Scientist: A methionine lies in the middle of a helical site on this Bacillus DUF2524 domain-containing protein, and a nanobody is designed to cover it.

The target sequence is: MELVQERKDDLNKKVMDKVQQLQVKFTQERTVELNDEMKQAMEEKIILESFISEQEGTIPDVVLVTLKQKIRRLNSDIKVCEARLKAYK

The starting nanobody is: QVQLQESGGGSVQAGGSLRLSCVASGSSFEFFLVDWYRQAPGKQRELVAGIFSERFIRYGDFVKGRFTISRDNAKNTVYLQMDSLKPEDTAVYYCAARDLLSDDWGFSYWGHGTQVTVSS

Predicted structure:
Amino acid sequence: MELVQERKDDLNKKVMDKVQQLQVKFTQERTVELNDEMKQAMEEKIILESFISEQEGTIPDVVLVTLKQKIRRLNSDIKVCEARLKAYK
Amino acid sequence: QVQLQESGGGSVQAGGSLRLSCVASGSSFEFFLVDWYRQAPGKQRELVAGIFSERFIRYGDFVKGRFTISRDNAKNTVYLQMDSLKPEDTAVYYCAARDLLSDDWGFSYWGHGTQVTVSS
């Protein structure tokens, strides 16, 4: 009886240690993914802003509105990524 | 507040090389778009090169493979290696940075500039 309970306690500790190890690994992987996602959105925004600047005055208004709406969404995506990253600190 | 300091300018003969440095202080460079611009007297300022990440690098058309931009985030430094220099590369070279986490992407921090003079 006593030896069986000691084996259960040892096994439970090993399981809990492994769960903690996996949680740390998951958090690290999520942080890397969020940083990359945020950088990709920043890169897309730079591209769109540069295109608008280079084509100043030649872009039809309806196209310009659409490009600006995409930039607004990219700004929102960046802010969401930043907020989620702060939650891991 | 971010402060930028350029260095590495000077005089060289045509065909020579220079390496410019832009060092930032005041915050991490990780999410900054960093550009080098140049301006010769009487001319408009023009983009020489820009870097955001190892996979996001841009060059002005006149560079034609002669210059290489790189960054070292651990040192908060961006480099511009200039090879095969020509007299028309003579200008003041400016480092400019935009913080892409900032709400005001129209705001750039600017260095004081460093003179590059290429003699024939």
């Amino acid at each position: 009886m006593e030896l069986v309970q000691e084996r259960k306690d040892d096994l439970n500790k090993k399981v809990m240690d492994k769960v903690q190890q996996l949680q740390v690994k998951f958090t690290q992987e999520r942080t890397v993914e969020l940083n990359d996602e945020m950088k990709q959105a920043m890169e897309e925004k730079i591209i769109l802003e540069s295109f608008i600047s280079e084509q100043e005055g030649t872009i039809p208004d309806v196209v310009l509105v659409t490009l600006k709406q995409k930039i607004r969404r990219l700004n929102s995506d960046i802010k969401v990524c930043e907020a989620r990253l702060k939650a891991y600190k | 507040q971010v402060q930028l300091q350029e260095s590495g300018g000077g005089s060289v003969q045509a065909g020579g090389s220079l390496r410019l440095s832009c060092v930032a202080s005041g915050s991490s460079f990780e999410f900054f778009l960093v550009d080098w611009y140049r301006q010769a007297p009487g001319k408009q300022r023009e983009l020489v090169a820009g870097i955001f990440s190892e996979r996001f690098i841009r060059y002005g058309d006149f560079v034609k493979g002669r210059f290489t931009i790189s960054r070292d985030n651990a040192k908060n430094t961006v480099y511009l290696q200039m090879d095969s220099l020509k007299p028309e590369d003579t200008a003041v070279y400016y480092c400019a940075a935009r913080d892409l986490l900032s709400d005001d992407w129209g705001f750039s921090y600017w260095g004081h500039g460093t003179q590059v003079t290429v003699s024939s």

What surrounds that methionine?

Colleague: Numbering each chain sequentially, without an antibody scheme, it is target M42. With M38, I46 and I47 it forms a hydrophobic strip, bordered by charged residues such as K39, E43, K45, K79 and E82. All structures and binding effects here are computed predictions, not experimental findings. Each mutant is built on, and compared with, the best design so far, which we call the reference.

Scientist: If the binder carries R58T and W105K, what outcome would you anticipate?

Colleague: A predicted decline. In the reference, R58 in CDR2 hydrogen-bonds to target S50, and W105 in CDR3 rests against target M42, K45 and I78. Threonine has less reach, and lysine would bring positive charge near K45. The mutant has no reliable placement, so either could be responsible.

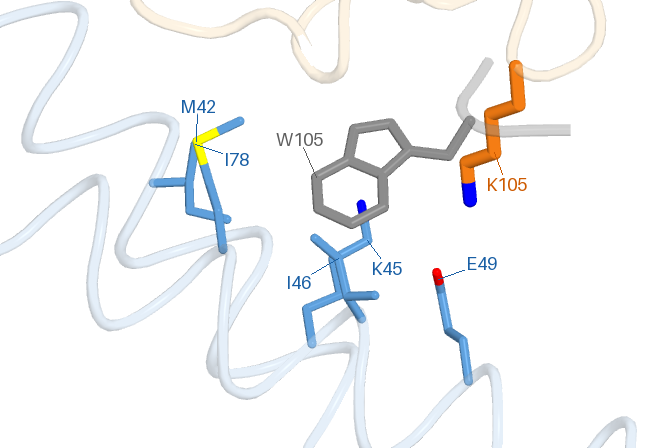
W105K near target M42, K45, I46, E49 and I78, with the old side chain gray, the new one orange and target residues blue. Only one of the repeated predictions is pictured each time, with dashes for its possible hydrogen bonds; the discussion ignores those that don't recur across predictions.

Scientist: Suppose F52Y and L101P are present. Does the nanobody become a poorer binder?

Colleague: Yes, a far poorer one by prediction, with no dependable binding mode. F52 in CDR2 lies across target K39, M42, E43 and I46. L101 in CDR3 contacts target M38, M42 and E82, and its backbone hydrogen-bonds to K79. An added hydroxyl might crowd the first spot, while proline might distort the loop at the second.

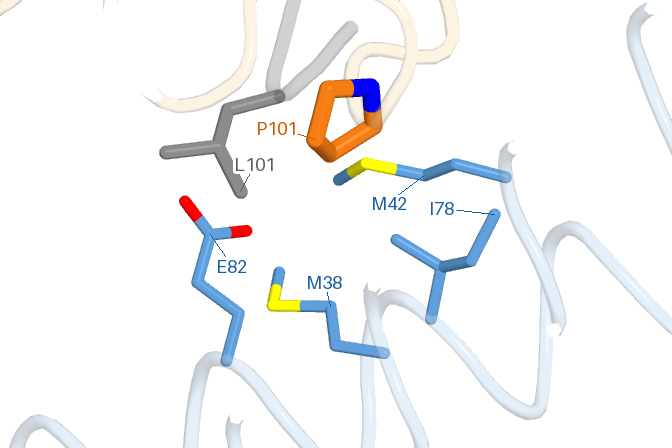
L101P beside target M38, M42, I78 and E82.

Scientist: Could R58A with L100T boost binding?

Colleague: No, predicted binding falls sharply, and the complex is uncertain. Alanine cannot make R58's hydrogen bond to target S50. L100 in CDR3 covers target M42 and I46, and the shorter, more polar threonine probably covers them less well. The two effects can't be separated.

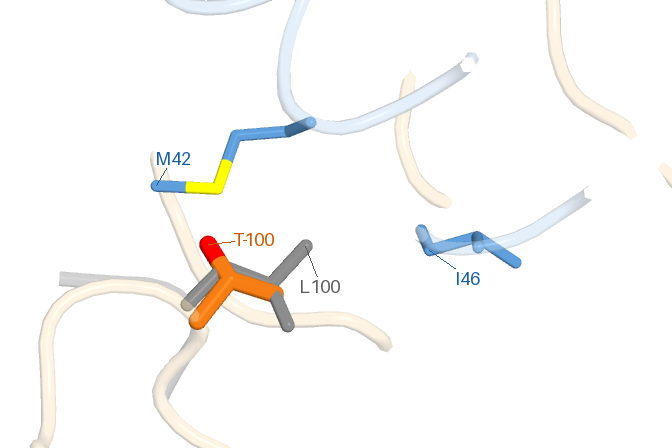
L100T next to target M42 and I46.

Scientist: Is the L33I mutant an improvement over the reference?

Colleague: No, it's a predicted step backward, without a trustworthy pose. L33 in CDR1 leans on target I46. Isoleucine is equally large and hydrophobic but branches closer to the backbone, so shape is the likely problem.

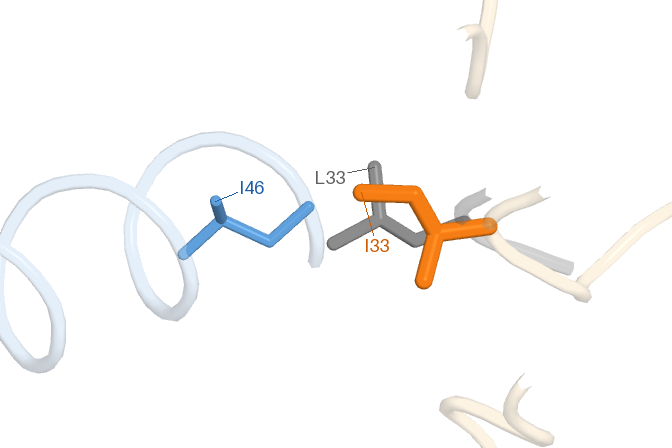
L33I with target I46.

Scientist: True or false: F52Q with F56N weakens the binder.

Colleague: True, it is predicted to be much weaker, and no clear pose emerges. Both CDR2 rings touch target E43 and I46, with F52 also reaching K39 and M42, and F56 reaching I47. Two polar amides are presumably a poor replacement over such a hydrophobic stretch.

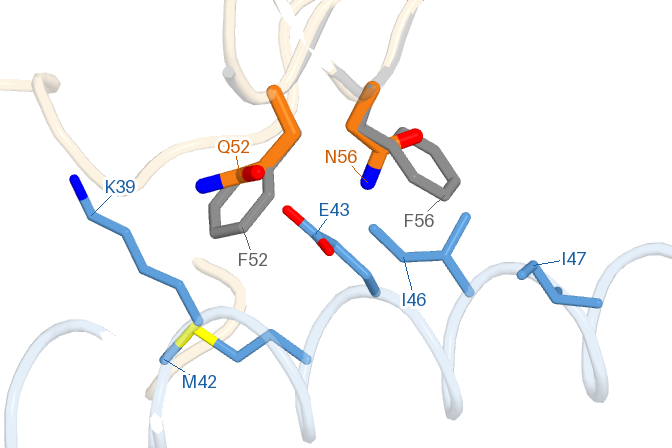
F52Q and F56N laid onto the earlier design's pose, with target K39, M42, E43, I46 and I47.

Scientist: What would you expect from L33F?

Colleague: Essentially no change in predicted binding. The phenylalanine sits against target I46 as leucine does and finds no new partner. Both branch farther from the backbone than isoleucine, which may be why both fit. The reference keeps L33.

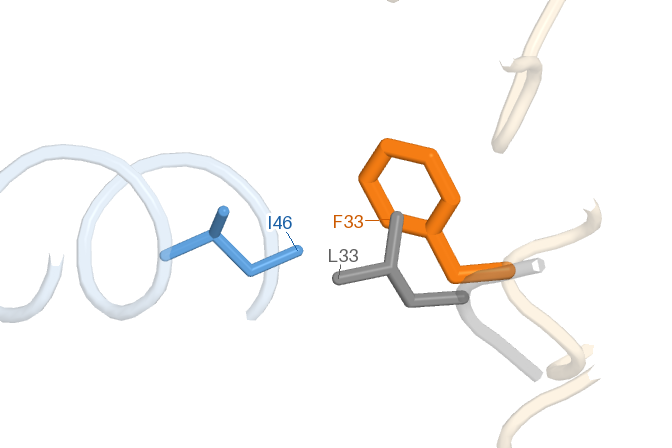
L33F with target I46.

Scientist: Suppose we have L100W. Is that a poorer binder?

Colleague: Yes, the prediction is far poorer, with no secure placement on the target. Leucine fits against target M42 and I46, and tryptophan's double ring may be too bulky there. Being hydrophobic doesn't seem to be enough.

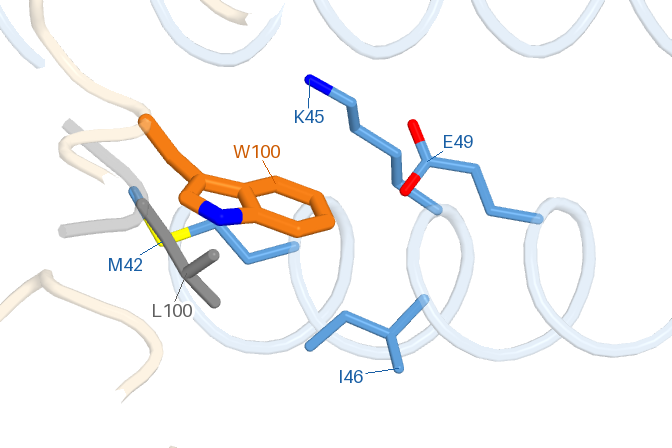
L100W among target M42, K45, I46 and E49.

Scientist: Could R58L with D103I strengthen binding?

Colleague: No, they are expected to reduce it. R58 hydrogen-bonds to target S50, and D103 in CDR3 forms a salt bridge with target K79. Hydrocarbon side chains can do neither, but the mutant's pose is too uncertain to show which loss matters.

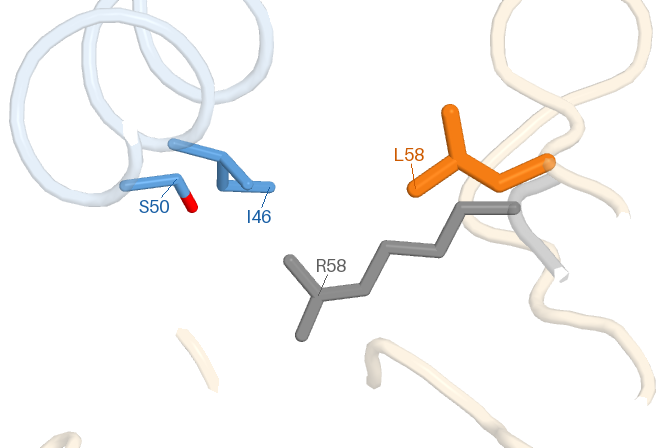
R58L near target I46 and S50.

Scientist: Does the mutant with F56Y and S102D improve on the reference?

Colleague: Yes, it's a predicted improvement and becomes the new reference. Y56 keeps the ring's contacts with target I46 and I47 but loses the one with E43. Position 102 in CDR3 has no consistent target partner as either serine or aspartate. Elsewhere, binder W105 leaves target M42, and binder R98 approaches the like-charged target K45. These contacts don't explain the gain, and neither mutation can take the credit alone.

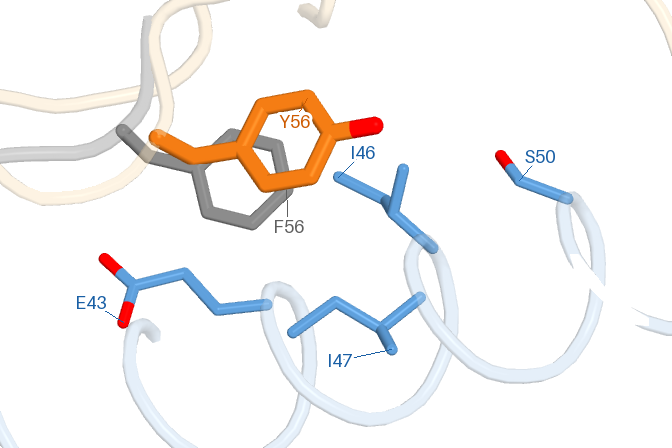
F56Y beside target E43, I46, I47 and S50.

Scientist: True or false: F31I with S53Y makes a weaker binder.

Colleague: True, it's far weaker in the prediction and has no convincing pose. F31 in CDR1 spreads over target M38, K39 and M42, while S53 in CDR2 hydrogen-bonds to target E43. Isoleucine lacks the broad ring face, and tyrosine may be too long to put its hydroxyl where serine does.

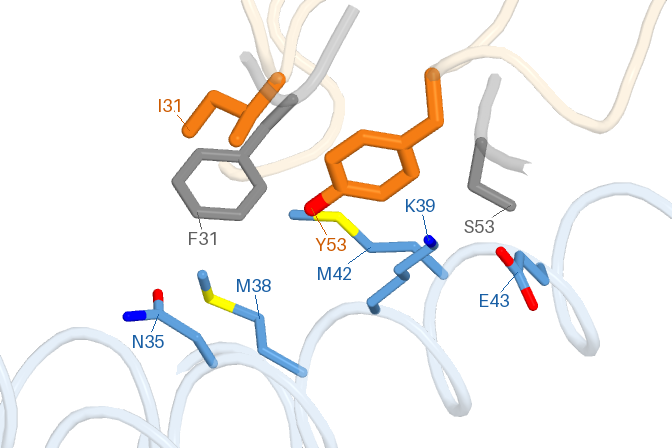
F31I and S53Y with target N35, M38, K39, M42 and E43.

Scientist: With S53A and L101N in the binder, what do you anticipate?

Colleague: A large predicted decline, and the nanobody sits differently. Position 53 gives up its hydrogen bond to target E43 and, as alanine, lies against target E82. Position 101 trades its contacts with target M38, M42 and E82 for a hydrogen bond to K79. Losing a polar anchor and a hydrophobic one together may be what lets the binder shift.

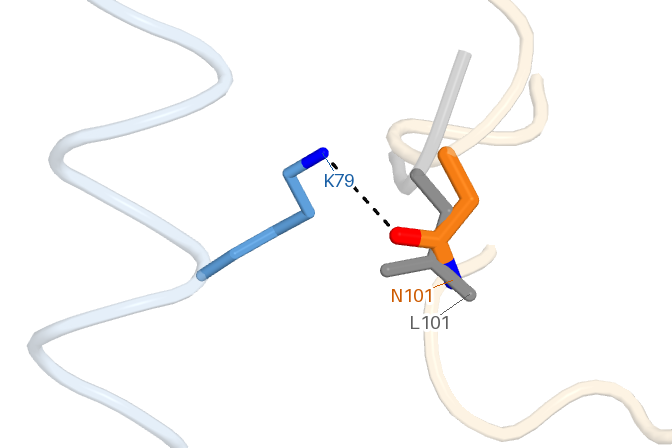
L101N and target K79, with the old binder laid onto the new pose.

Scientist: Suppose F52P and L100P are present. Does binding get poorer?

Colleague: Yes, much poorer as modelled, and the arrangement is unresolved. Both residues cover target M42 and I46, with F52 also touching K39 and E43, and L100 now touching K45. Prolines offer less surface and restrict the backbone, so they could disturb both loops.

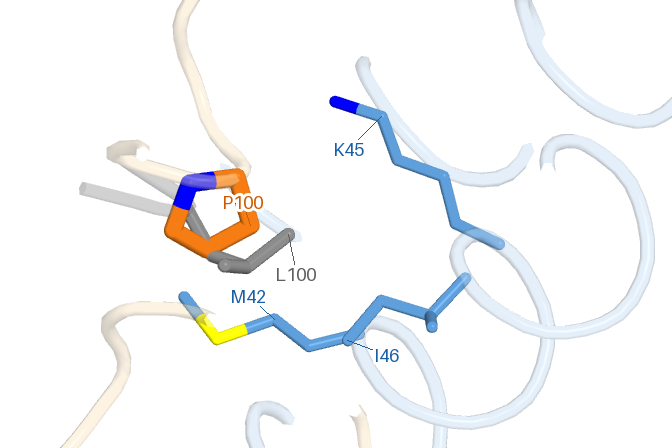
L100P near target M42, K45 and I46.

Scientist: Could F31Y with W105P boost binding?

Colleague: Yes, predicted binding rises, and both carry forward into the reference. Y31 holds on to target M38, K39 and M42, and adds packing and a hydrogen bond with N35. Binder E30 also gains a hydrogen bond to N35. W105, which by now rests only on target E49, becomes a proline that just grazes it. The new bonds are a plausible cause, though the proline could contribute too. The tryptophan appears dispensable in this setting.

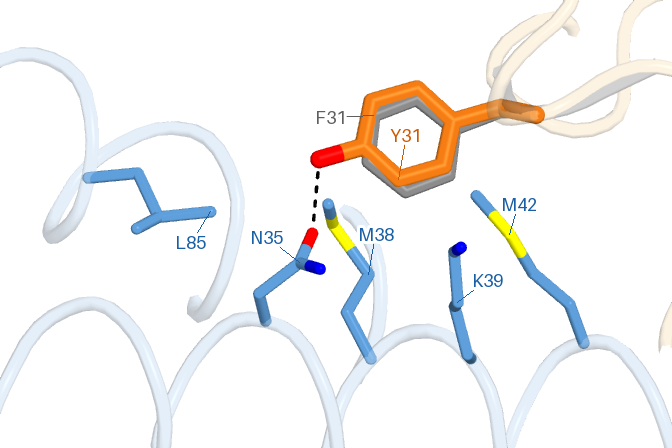
F31Y with target N35, M38, K39, M42 and L85.

Scientist: Is the D103N mutant better than this reference?

Colleague: No, it's predicted to be on par, so D103 stays. The aspartate now only brushes target K79, and asparagine does the same. The starting salt bridge has faded, which may be why removing the charge matters little.

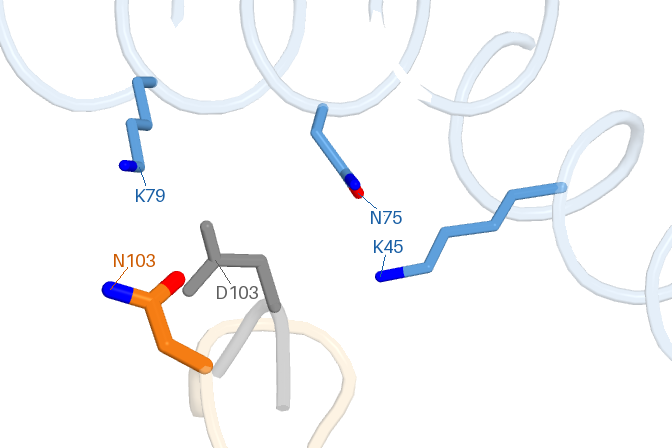
D103N near target K45, N75 and K79.

Scientist: True or false: L101R weakens the binder.

Colleague: False, it's predicted to be stronger, and this mutant is the new reference. R101 loses contact with target M38 but keeps M42, E82 and the backbone hydrogen bond to K79. Binder L100 exchanges its packing on target K45 for a backbone hydrogen bond to it. Arginine's long stem can probably do much of leucine's work, unlike proline or asparagine. Its charge may also suit E82, although no salt bridge appears.

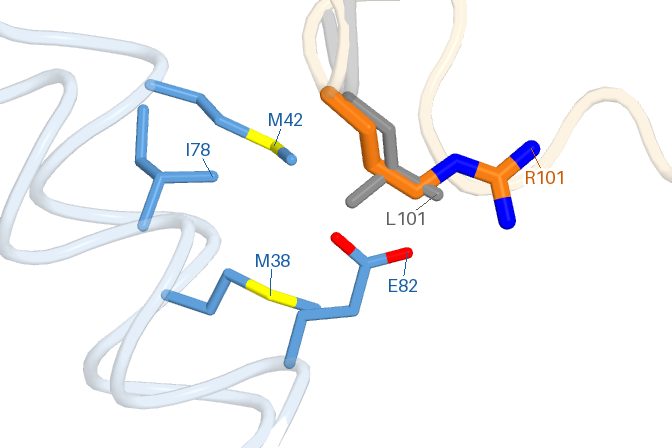
L101R beside target M38, M42, I78 and E82.

Scientist: What outcome would you expect for D103T?

Colleague: Predicted binding stays about level, and the reference is unchanged. D103 now lies against target N75, and threonine keeps that contact. As with asparagine, a small neutral polar residue seems to serve equally well.

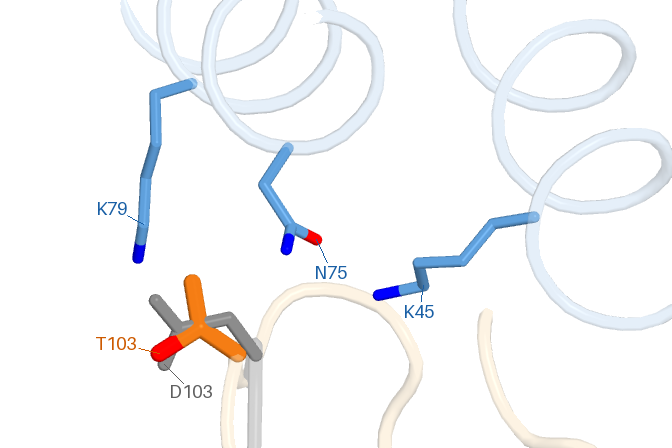
D103T near target K45, N75 and K79.

Scientist: Suppose the binder has F52E and S53R. Is it poorer?

Colleague: Yes, far poorer by prediction, with no credible pose. Glutamate replaces the ring over target K39, M42, E43 and I46, which would put negative charge near both the hydrophobic strip and E43. Arginine could in principle pair with E43, but may not fit where serine makes its hydrogen bond.

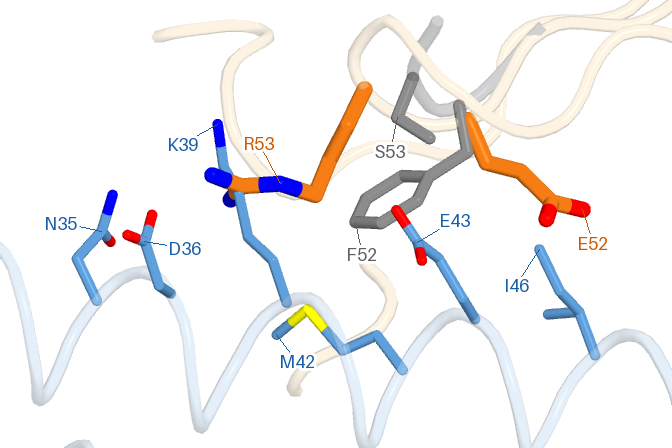
F52E and S53R laid onto the earlier design's pose, with target N35, D36, K39, M42, E43 and I46.

Scientist: Which design is best overall?

Colleague: The one carrying F31Y, F56Y, L101R, S102D and W105P. Its predicted binding is far better than the starting nanobody's, and its interface is modelled with confidence.

Its sequence is: QVQLQESGGGSVQAGGSLRLSCVASGSSFEYFLVDWYRQAPGKQRELVAGIFSERYIRYGDFVKGRFTISRDNAKNTVYLQMDSLKPEDTAVYYCAARDLRDDDPGFSYWGHGTQVTVSS

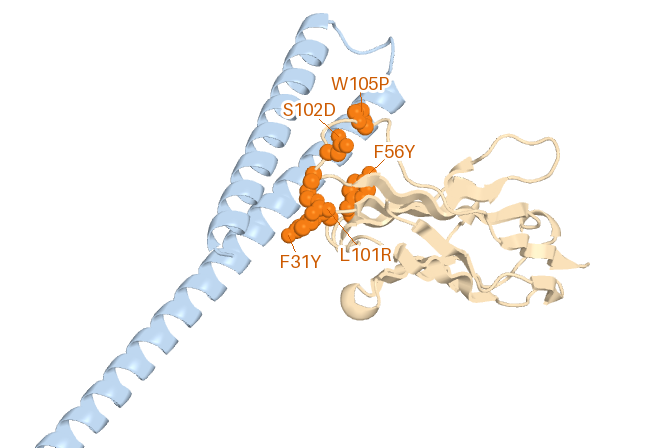
The final complex, with the target pale blue, the binder pale orange and side chains that differ from the start as orange spheres.

Scientist: So what does this target want from a binder?

Colleague: The predictions favor close-fitting cover over target M42 and I46. In the binder, that means phenylalanine at 52, leucine at 100, and leucine or phenylalanine at 33. Tyrosines at 31 and 56 extend the cover and, in the final model, hydrogen-bond to target N35 and S50. Position 101 favors a long side chain reaching target M42 and E82, with arginine the best of those tried.

Polar contacts line the rim. Binder E30 pairs with target K39, S53 and R55 engage target E43, and R98 pairs with target E49, despite lying near K45. The backbone at binder positions 100 to 102 hydrogen-bonds to target K45 and K79. Position 103 accepts aspartate, asparagine or threonine, and 105 need not be large.

The predictions disfavor tryptophan at 100 and isoleucine at 33, each tested alone. Mutants that replace F52, S53 or R58, or put proline at 100 or 101, also fare worse, but always carry a second mutation, so those warnings are less certain.